Scientist: The target is a PaRep2b domain-containing protein from an unclassified Pyrobaculum: MEEGRSRSALRLVGLERDGVKVLDVKTEEKDDKLYVTLRAEVDGAAGEYKITFYREGSGARRLMFYVKGEEAVARVVKLVEVLTGERPSVAERPDGLTRIGGAGRHIDALARYEELREAIERWSNR

The starting binder is this nanobody: QVQLVESGGGLVQAGGSLRLSCAASGRTLSDLDMGWFRQAPGKEREIVGAIRAVFGSTYYADSVRGRVTISRDYAQNTVYLQMNSLKPEDTAVYYCAAQEVMNAIDIRNEDDYDYWGQGTQVTVSS

In silico complex, binder last:
């Protein structure tokens, strides 16, 4: 009997680390993009976090968030750092929104979570 | 471009009920966080409640706790505010508001809502 290595599974729903608590996740593929929406608390503030996965013209895989306000930016940056171990890029836009972005390393880190692996792999292989 | 049209306002006796409707066009409800706000004469506009696009999570202000319910009809692209046990202090113009799903934040903050209806009057007689 292969004994369980219960600690080897990487779970997103139920994760609680460094002030981030992930409560739920939904995925949707639409128009060659993958959308992942998390219901989560970051430092006690509940919210919904929509990640857009897309490809650049080069084919490079990217993810992004659009965010309004400094407090929201900080929460999304923290969420990404906790979930992926990597800081995302942050770029202020002329319209007052902030674009928070990630690249293949962030996407591969997210693909380690059981709830996201199949959706990310399917989207990546298209 | 999102357009919101409220209906269902009117005069109602204290203790009565009223259902407000907000028909959205230009975007599907699955892409919009929706809020209900109200403004009584001489007072600042305040949130009544809100509903998140993806998970349908709701928020209700303490002043209406237990007396209101927000629901959605995707087929008609319409959001409802059911108000029960109405009191004279509920007299106000009620506004439907929307924002695209953003990362994401205090759904209670009216400054984050980009689209607003014209409002519908609710008058509760004593």
């Amino acid at each position: 009997m292969e004994e369980g290595r219960s600690r080897s599974a990487l779970r997103l729903v139920g994760l609680e680390r460094d002030g981030v608590k992930v409560l739920d996740v939904k995925t949707e593929e639409k128009d060659d993009k993958l959308y992942v929406t998390l219901r989560a608390e970051v430092d006690g503030a509940a919210g919904e976090y929509k990640i857009t996965f897309y490809r650049e013209g080069s084919g490079a895989r990217r993810l992004m968030f659009y965010v309004k306000g400094e407090e929201a930016v900080a929460r999304v940056v923290k969420l990404v750092e906790v979930l992926t171990g990597e800081r995302p890029s942050v770029a202020e836009r002329p319209d007052g929104l902030t674009r928070i972005g990630g690249a293949g390393r962030h996407i591969d880190a997210l693909a380690r979570y059981e709830e996201l692996r199949e959706a990310i792999e399917r989207w990546s292989n298209r | 471009q999102v357009q919101l049209v409220e209906s269902g306002g009117g005069l109602v006796q204290a203790g009565g009920s009223l259902r407000l409707s907000c028909a959205a066009s230009g975007r599907t409800l699955s892409d919009l966080d929706m809020g209900w706000f109200r403004q009584a004469p001489g007072k600042e506009r305040e949130i009544v409640g809100a509903i998140r696009a993806v998970f349908g999570s709701t928020y209700y202000a303490d002043s209406v706790r237990g007396r209101v319910t927000i629901s959605r009809d995707y087929a008609q692209n319409t959001v409802y505010l059911q108000m029960n046990s109405l009191k004279p202090e509920d007299t106000a113009v009620y506004y439907c508001a929307a924002q695209e799903v953003m990362n994401a934040i205090d759904i209670r903050n009216e400054d984050d809502y980009d689209y607003w209806g014209q409002g519908t009057q609710v008058t509760v007689s004593s």

With each chain numbered sequentially, not by an antibody scheme, how does it sit?

Colleague: All structures and binding outcomes here are computed predictions, not assay measurements. In CDR2, the binder's Phe55 lies across target strands, against Asp24, Val25, Lys26, Thr37, Leu38, Arg39 and Glu48. In CDR3, Asn103 hydrogen-bonds to the target backbone at Lys50 and Tyr66, while Ile105 meets the target's helical Ala72. The target's Glu48 also touches the binder's Arg52 and sits near the like-charged Asp33 of CDR1.

Scientist: That is the reference until a mutant outdoes it. What about V101L, A104D and D112L together? Val101 rests against the target's Lys50, while Ala104 and Asp112 graze its Glu48 and Lys68, respectively.

Colleague: Predicted binding is reduced. Leu112 settles against the target's Lys68, but Asp104 only brushes that lysine, and Leu101 hardly reaches the target's Lys50 and Tyr66. Looser packing at 101 may contribute, though no swap is isolated.

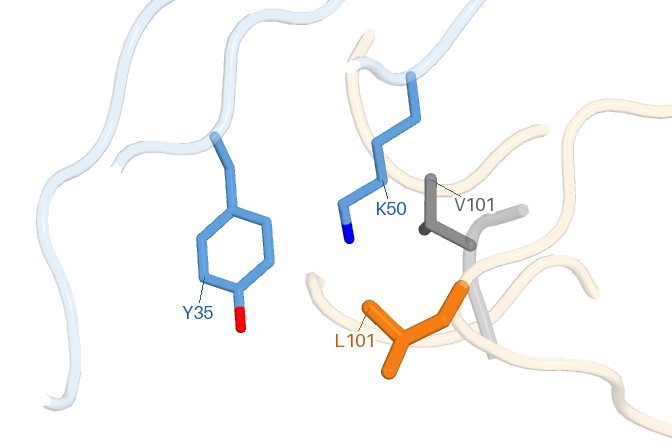
V101L near target Tyr35 and Lys50, with the old binder laid onto the new pose (old side chain gray, new orange, target residues blue). Dashes in these pictures mark polar contacts in a single prediction; only those that persist from model to model count as bonds in the text.

Scientist: And F55Y with D114F? Phe55 covers that strand patch, and Asp114 skims the target's Lys68.

Colleague: Predicted binding is much weaker, and the mutant cannot be placed reliably, so there are no contacts to read. The patch may not accommodate tyrosine's hydroxyl, but either swap could be responsible.

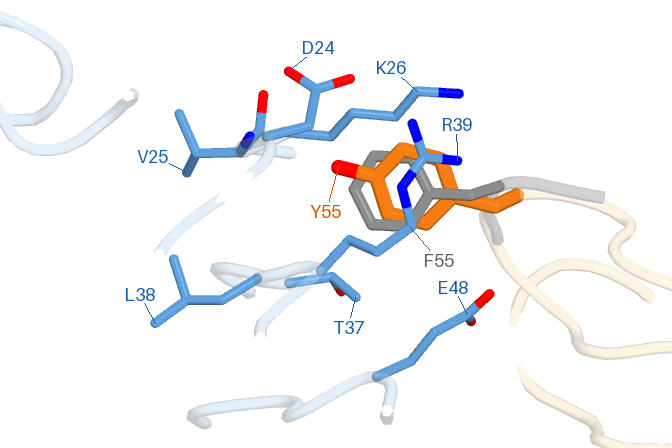
F55Y among target residues including Val25, Lys26, Thr37 and Leu38.

Scientist: What of A53F, F55S and S57D? On either side of Phe55, Ala53 lightly touches the target's Glu48, and Ser57 its Arg39 and Glu48.

Colleague: The calculation strongly disfavors them, again without a trustworthy placement. Losing the aromatic ring is a plausible cause, though added bulk and an acid near the target's Glu48 could also matter.

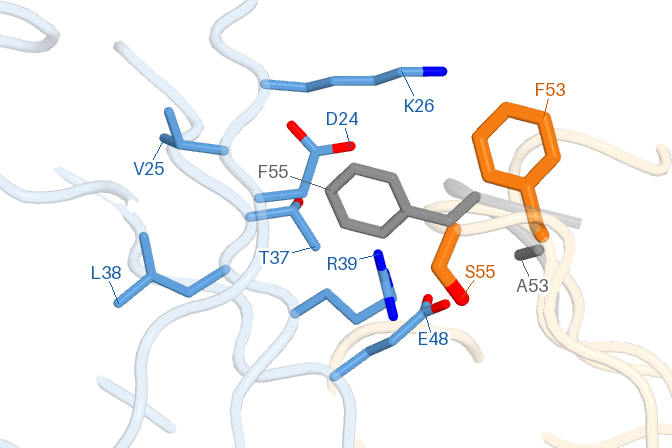
F55S and A53F laid onto the earlier design's pose, near target Lys26, Thr37, Arg39 and Glu48.

Scientist: How does N103E fare? Besides its hydrogen bonds, Asn103 lies against the target's Phe65 and Val67.

Colleague: The modelled interaction gets weaker. Glu103 trades those contacts for one with the target's Leu97, and Ile105 leaves the target's Ala72. Asparagine's amide can donate hydrogen bonds to backbone carbonyls and a carboxylate cannot, which probably explains the loss.

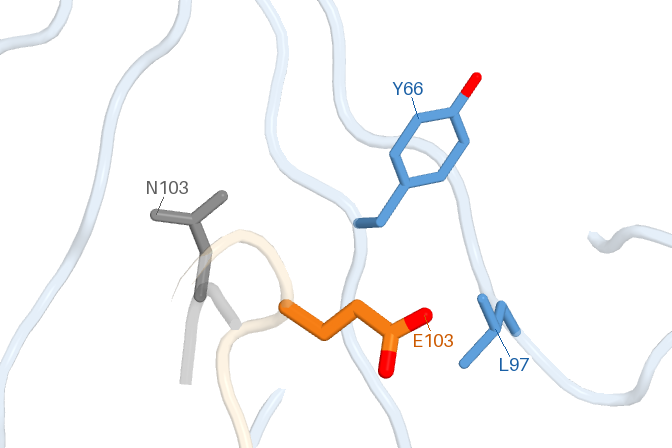
N103E with target Tyr66 and Leu97, the old binder laid onto the new pose.

Scientist: And A104G, where the alanine only grazes the target's Glu48?

Colleague: Predicted binding is improved, making this the reference. Gly104 brushes the target's Lys68 and Ala72. The binder's Ile105 loses its hold on that alanine, but Asn103 gains a backbone-to-backbone hydrogen bond with the lysine. Glycine's flexibility may let the loop settle into that pairing.

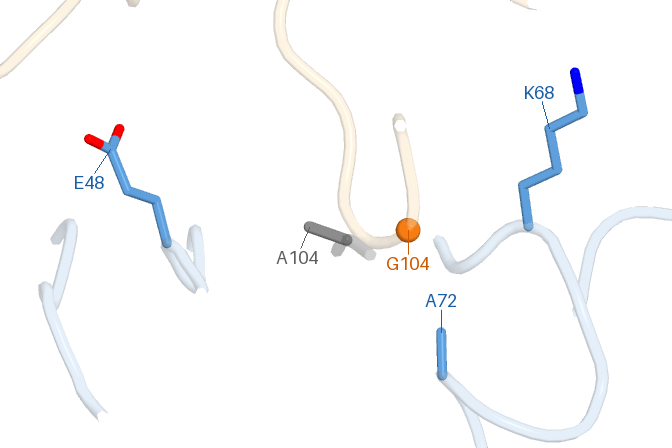
A104G with target Glu48, Lys68 and Ala72.

Scientist: What does D33H do? In this reference, Asp33 has no consistent target contact.

Colleague: It is predicted to diminish binding. His33 just reaches the target's Glu48, and Asn103 picks up the target's Val76. These contacts don't explain the decline.

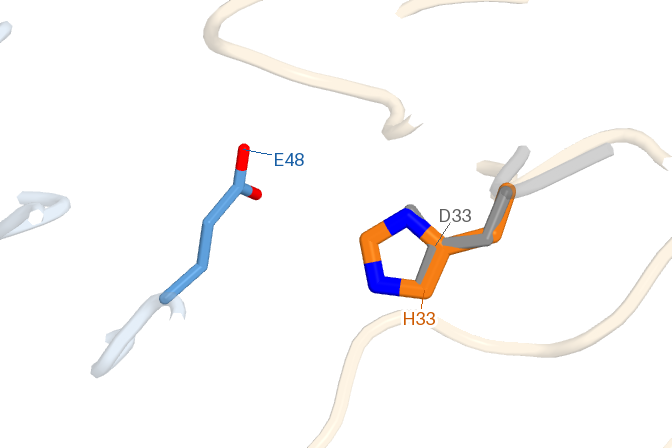
D33H beside target Glu48.

Scientist: How about S57T? Ser57 still skims the target's Arg39 and Glu48.

Colleague: The modelled interaction gets stronger, and the swap joins the reference. Thr57 hydrogen-bonds to the target's Glu48. Threonine keeps the hydroxyl, and its branching probably holds that group in a useful orientation.

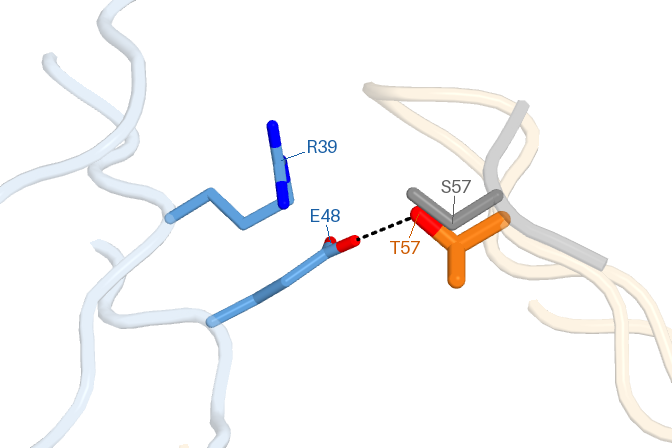
S57T with target Arg39 and Glu48.

Scientist: Consider M102R, I105L and D112N. Met102 leans on the target's Leu97, Ile105 grazes the target's Lys68, and Asp112 now forms a salt bridge with that lysine.

Colleague: Predicted binding is weaker. Arg102 keeps the leucine contact but brings positive charge near the target's Lys68, which loses both the salt bridge and its backbone bond to Asn103. Leu105 lies closer against the lysine, and binder residues 54 and 55 gain backbone bonds to the target's Glu48, though Asp33 also nears that acid. Poorer charge matching may outweigh the gains.

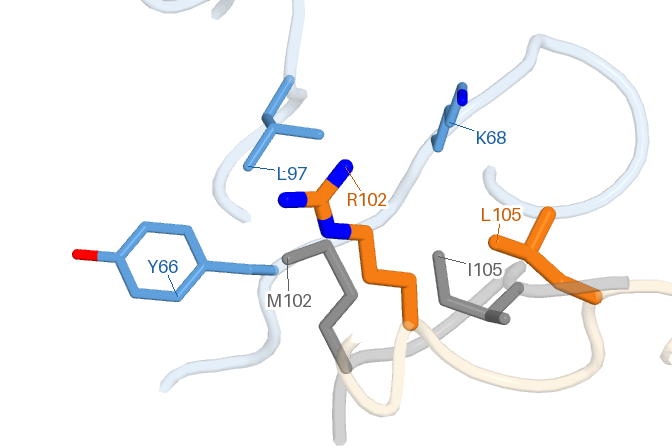
M102R and I105L with target Tyr66, Lys68 and Leu97.

Scientist: What about D33H, Q99D and I105Q? Neither Asp33 nor Gln99 has a lasting contact, and Ile105 brushes the target's Lys68.

Colleague: The calculation favors this mutant, and all three swaps enter the reference. The pose shifts: Gln105 hydrogen-bonds to the target's Lys68 backbone, His33 meets the target's Glu48, and Asp99 has no regular partner. The binder's Asp31, Arg52 and Val54 gain contacts with the target's Lys50, Ala46 and Glu48, respectively, while Met102 and Asn103 shed some. Glutamine's amide offers a bond that isoleucine's side chain cannot, but no swap earns sole credit, and D33H alone is disfavored in the earlier setting.

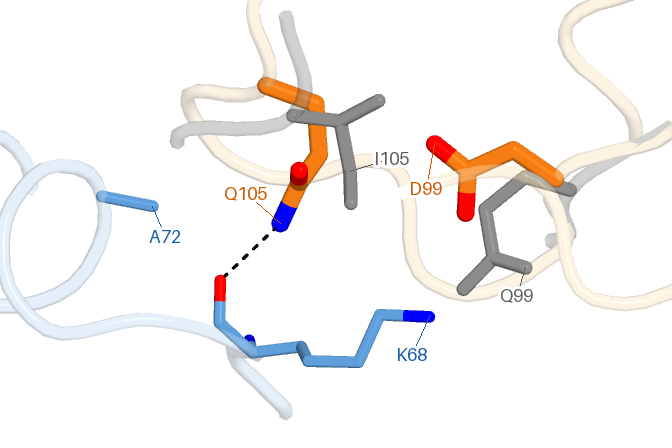
I105Q and Q99D with target Lys68 and Ala72, the old binder laid onto the new pose.

Scientist: And A53D? Ala53 makes only glancing contact with the target's Glu48.

Colleague: Predicted binding is greatly reduced. Asp53 puts a negative charge beside that glutamate, so repulsion is the likely cause. The binder's Val54 loses its bond to the same residue, and Asp31 its salt bridge to the target's Lys50, although Asp99 gains one with the target's Lys68.

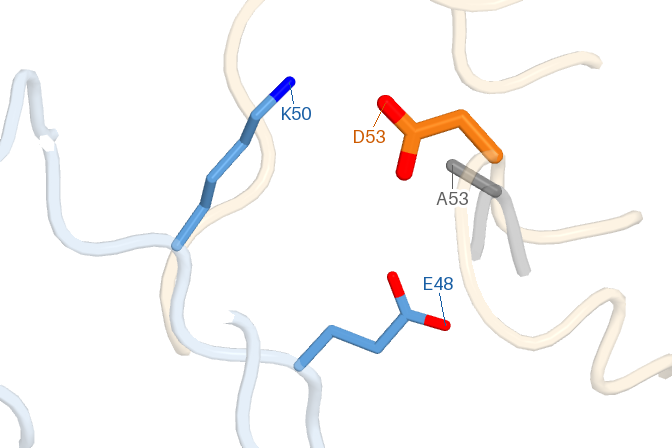
A53D with target Glu48 and Lys50.

Scientist: What happens with H33K and R52G? Both old residues press against the target's Glu48, and Arg52 also touches the target's Ala46 and bonds to its backbone.

Colleague: The pair is predicted to boost binding and is carried forward. Lys33 has no stable contact, and Gly52 scarcely meets the target's Glu48. However, Ala53's backbone now bonds to that glutamate, and Thr57 rests on and hydrogen-bonds to the target's Arg39, while the binder's Asp31, Met102 and Gly104 lose contacts. Removing the bulky arginine may let CDR2 seat better, but the swaps aren't separated.

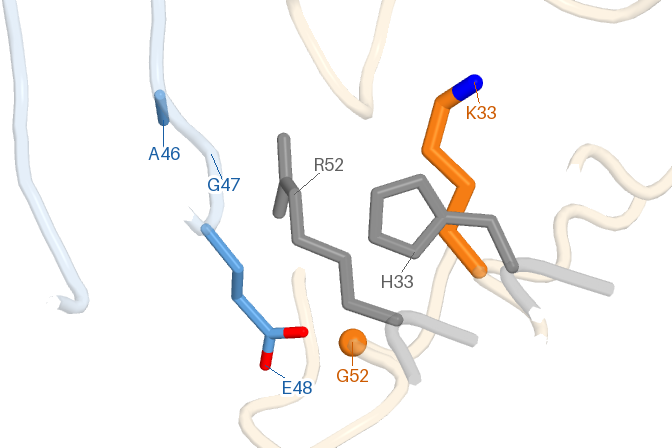
R52G and H33K with target Ala46, Gly47 and Glu48.

Scientist: Take V54R with I107Y. Val54 touches the target's Thr37 and bonds through its backbone to the target's Glu48. Ile107 lies against the target's Ala46, their backbones paired.

Colleague: The modelled interaction gets much weaker. Tyr107 preserves the isoleucine's contacts, while Arg54 adds a backbone bond with the target's Lys26 but approaches its like-charged Lys50. Asp99's salt bridge to the target's Lys68, present in the reference, disappears. Repulsion at 54 is plausible, though tyrosine's bulk could contribute.

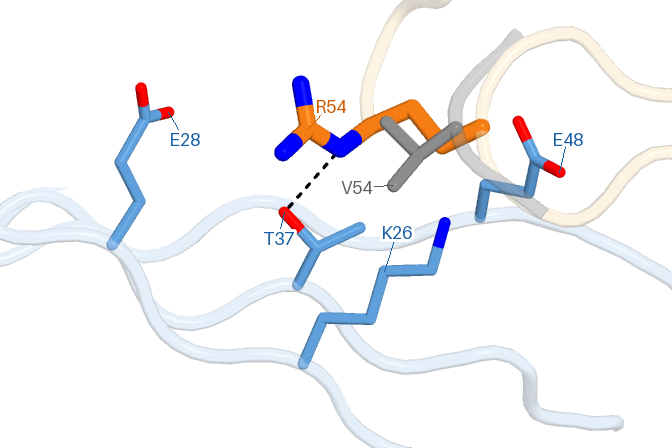
V54R with target Lys26, Glu28, Thr37 and Glu48.

Scientist: What about I107P, at that same pairing with the target's Ala46?

Colleague: It is disfavored by the calculation. Pro107 merely grazes the alanine, and the backbone bond is gone, probably because proline lacks an amide hydrogen and constrains the chain. The neighboring Asp106 and Arg108 also let go of the target's Ala45 and Gly44.

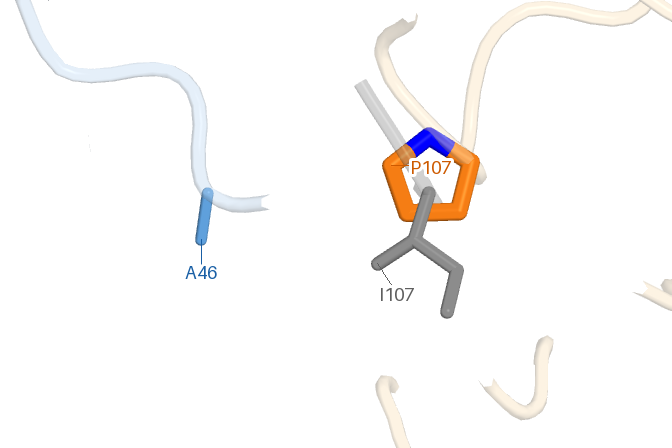
I107P beside target Ala46.

Scientist: And M102I? Met102 now only skims the target's Glu48.

Colleague: Predicted binding is essentially unchanged, so the reference keeps methionine. Ile102 makes fuller contact with the glutamate, but a hydrocarbon against a charged residue may offer little.

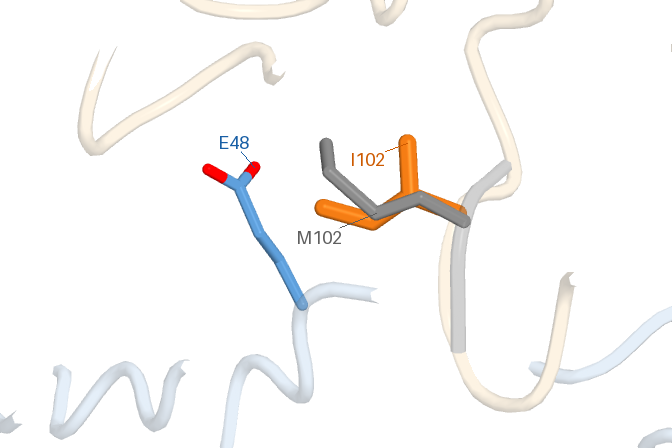
M102I beside target Glu48.

Scientist: How does D106K fare? Asp106 rests against the target's Ala45.

Colleague: Predicted binding is far weaker. Lys106 keeps that contact but sits near the target's Arg75. Repulsion may unsettle the wider interface, since Thr57 loses its bond to the target's Arg39, and the target's Ala46 loses both Tyr59's contact and Ile107's backbone bond.

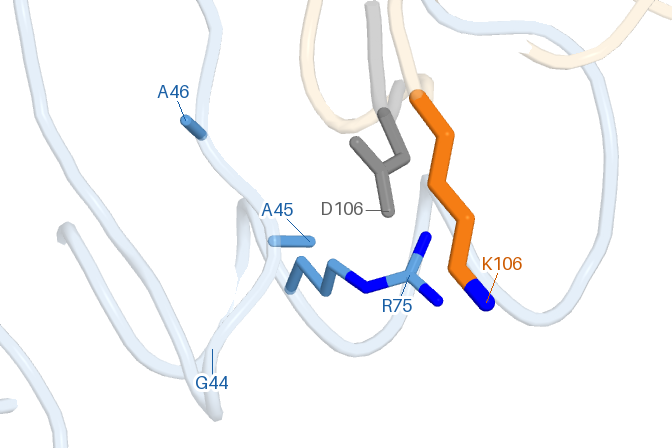
D106K with target Gly44, Ala45, Ala46 and Arg75.

Scientist: What of G104A, restoring the alanine? Gly104's backbone now hydrogen-bonds to the target's Arg75.

Colleague: It is predicted to diminish binding sharply. Ala104 holds no consistent contact, and CDR2 rearranges, with Thr57 moving from the target's Arg39 to its Glu48. Together with A104G, this suggests the loop needs glycine's small size or backbone freedom.

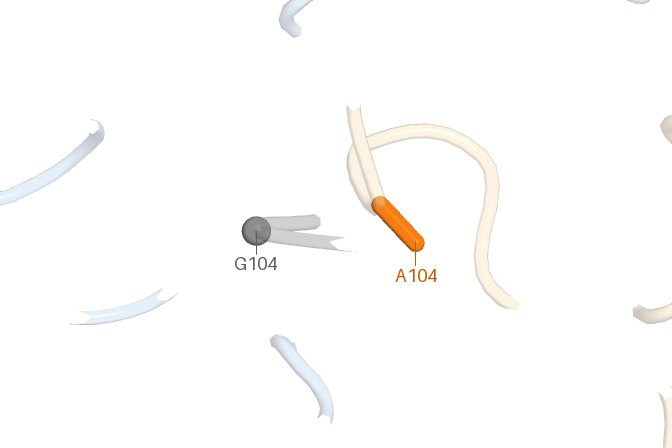
G104A, with the old binder laid onto the new pose and no target residue near enough to draw.

Scientist: And Y59R? Tyr59 leans on the target's Ala46.

Colleague: Predicted binding is reduced. Arg59 exchanges that contact for a salt bridge with the target's Glu41. A charge pair competing with water may be worth less than a ring covering the alanine.

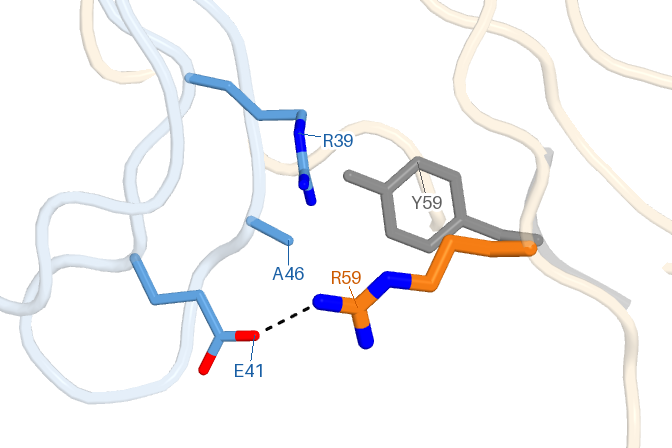
Y59R with target Arg39, Glu41 and Ala46.

Scientist: What does F55Y do alone? Phe55 still covers its original patch, including the target's Leu38.

Colleague: The calculation strongly disfavors it. Tyr55 keeps most contacts and adds hydrogen bonds to the target backbone at Val25, Lys26 and Thr37, but no longer touches Leu38. Stripping water from the hydroxyl and fitting it in may cost more than those bonds return.

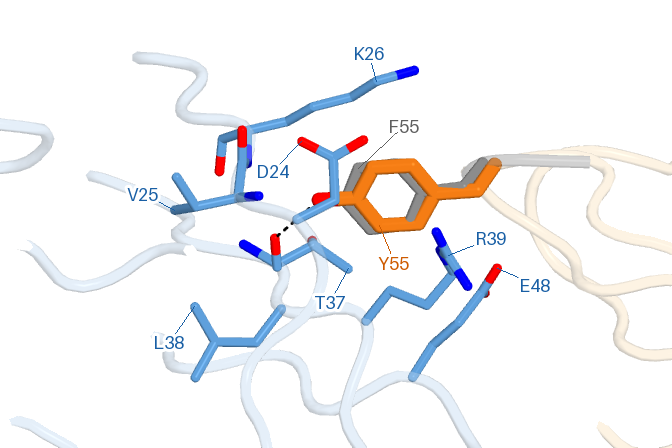
F55Y among target residues including Val25, Lys26, Thr37 and Leu38.

Scientist: Which design is best overall?

Colleague: The reference carrying D33K, R52G, S57T, Q99D, A104G and I105Q: QVQLVESGGGLVQAGGSLRLSCAASGRTLSDLKMGWFRQAPGKEREIVGAIGAVFGTTYYADSVRGRVTISRDYAQNTVYLQMNSLKPEDTAVYYCAADEVMNGQDIRNEDDYDYWGQGTQVTVSS

Its predicted binding is far stronger than the starting design's, and its interface is modelled with confidence.

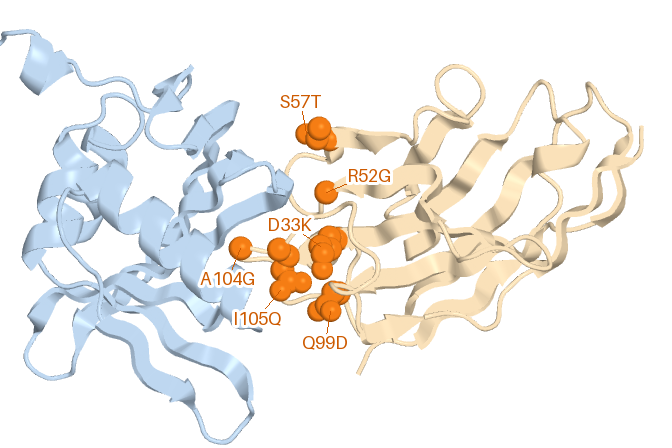
The final complex, with the target pale blue, the binder pale orange and side chains that differ from the start as orange spheres.

Scientist: So what does this target want from a binder?

Colleague: In CDR2, the predictions favor phenylalanine at 55 on the strand patch, threonine at 57 by the target's Arg39, and tyrosine at 59 over its Ala46. Small, uncharged residues at 52 to 54 appear to suit backbone bonding to the target's Glu48, although Gly52 is assessed only alongside Lys33.

In CDR3, they favor asparagine's amide at 103 for the target backbone, glycine at 104, and a residue at 107 able to pair backbones with the target's Ala46. The binder's Asp99 and Asp114 form salt bridges with the target's Lys68, and Gln105 bonds to its backbone, though their individual worth is unresolved.

The predictions disfavor an acid at 53 near the target's Glu48, a base at 106 near its Arg75, and possibly a base at 54 near its Lys50. They also argue against proline at 107, alanine at 104, and giving up packing for new polar bonds, as tyrosine does at 55 and arginine at 59.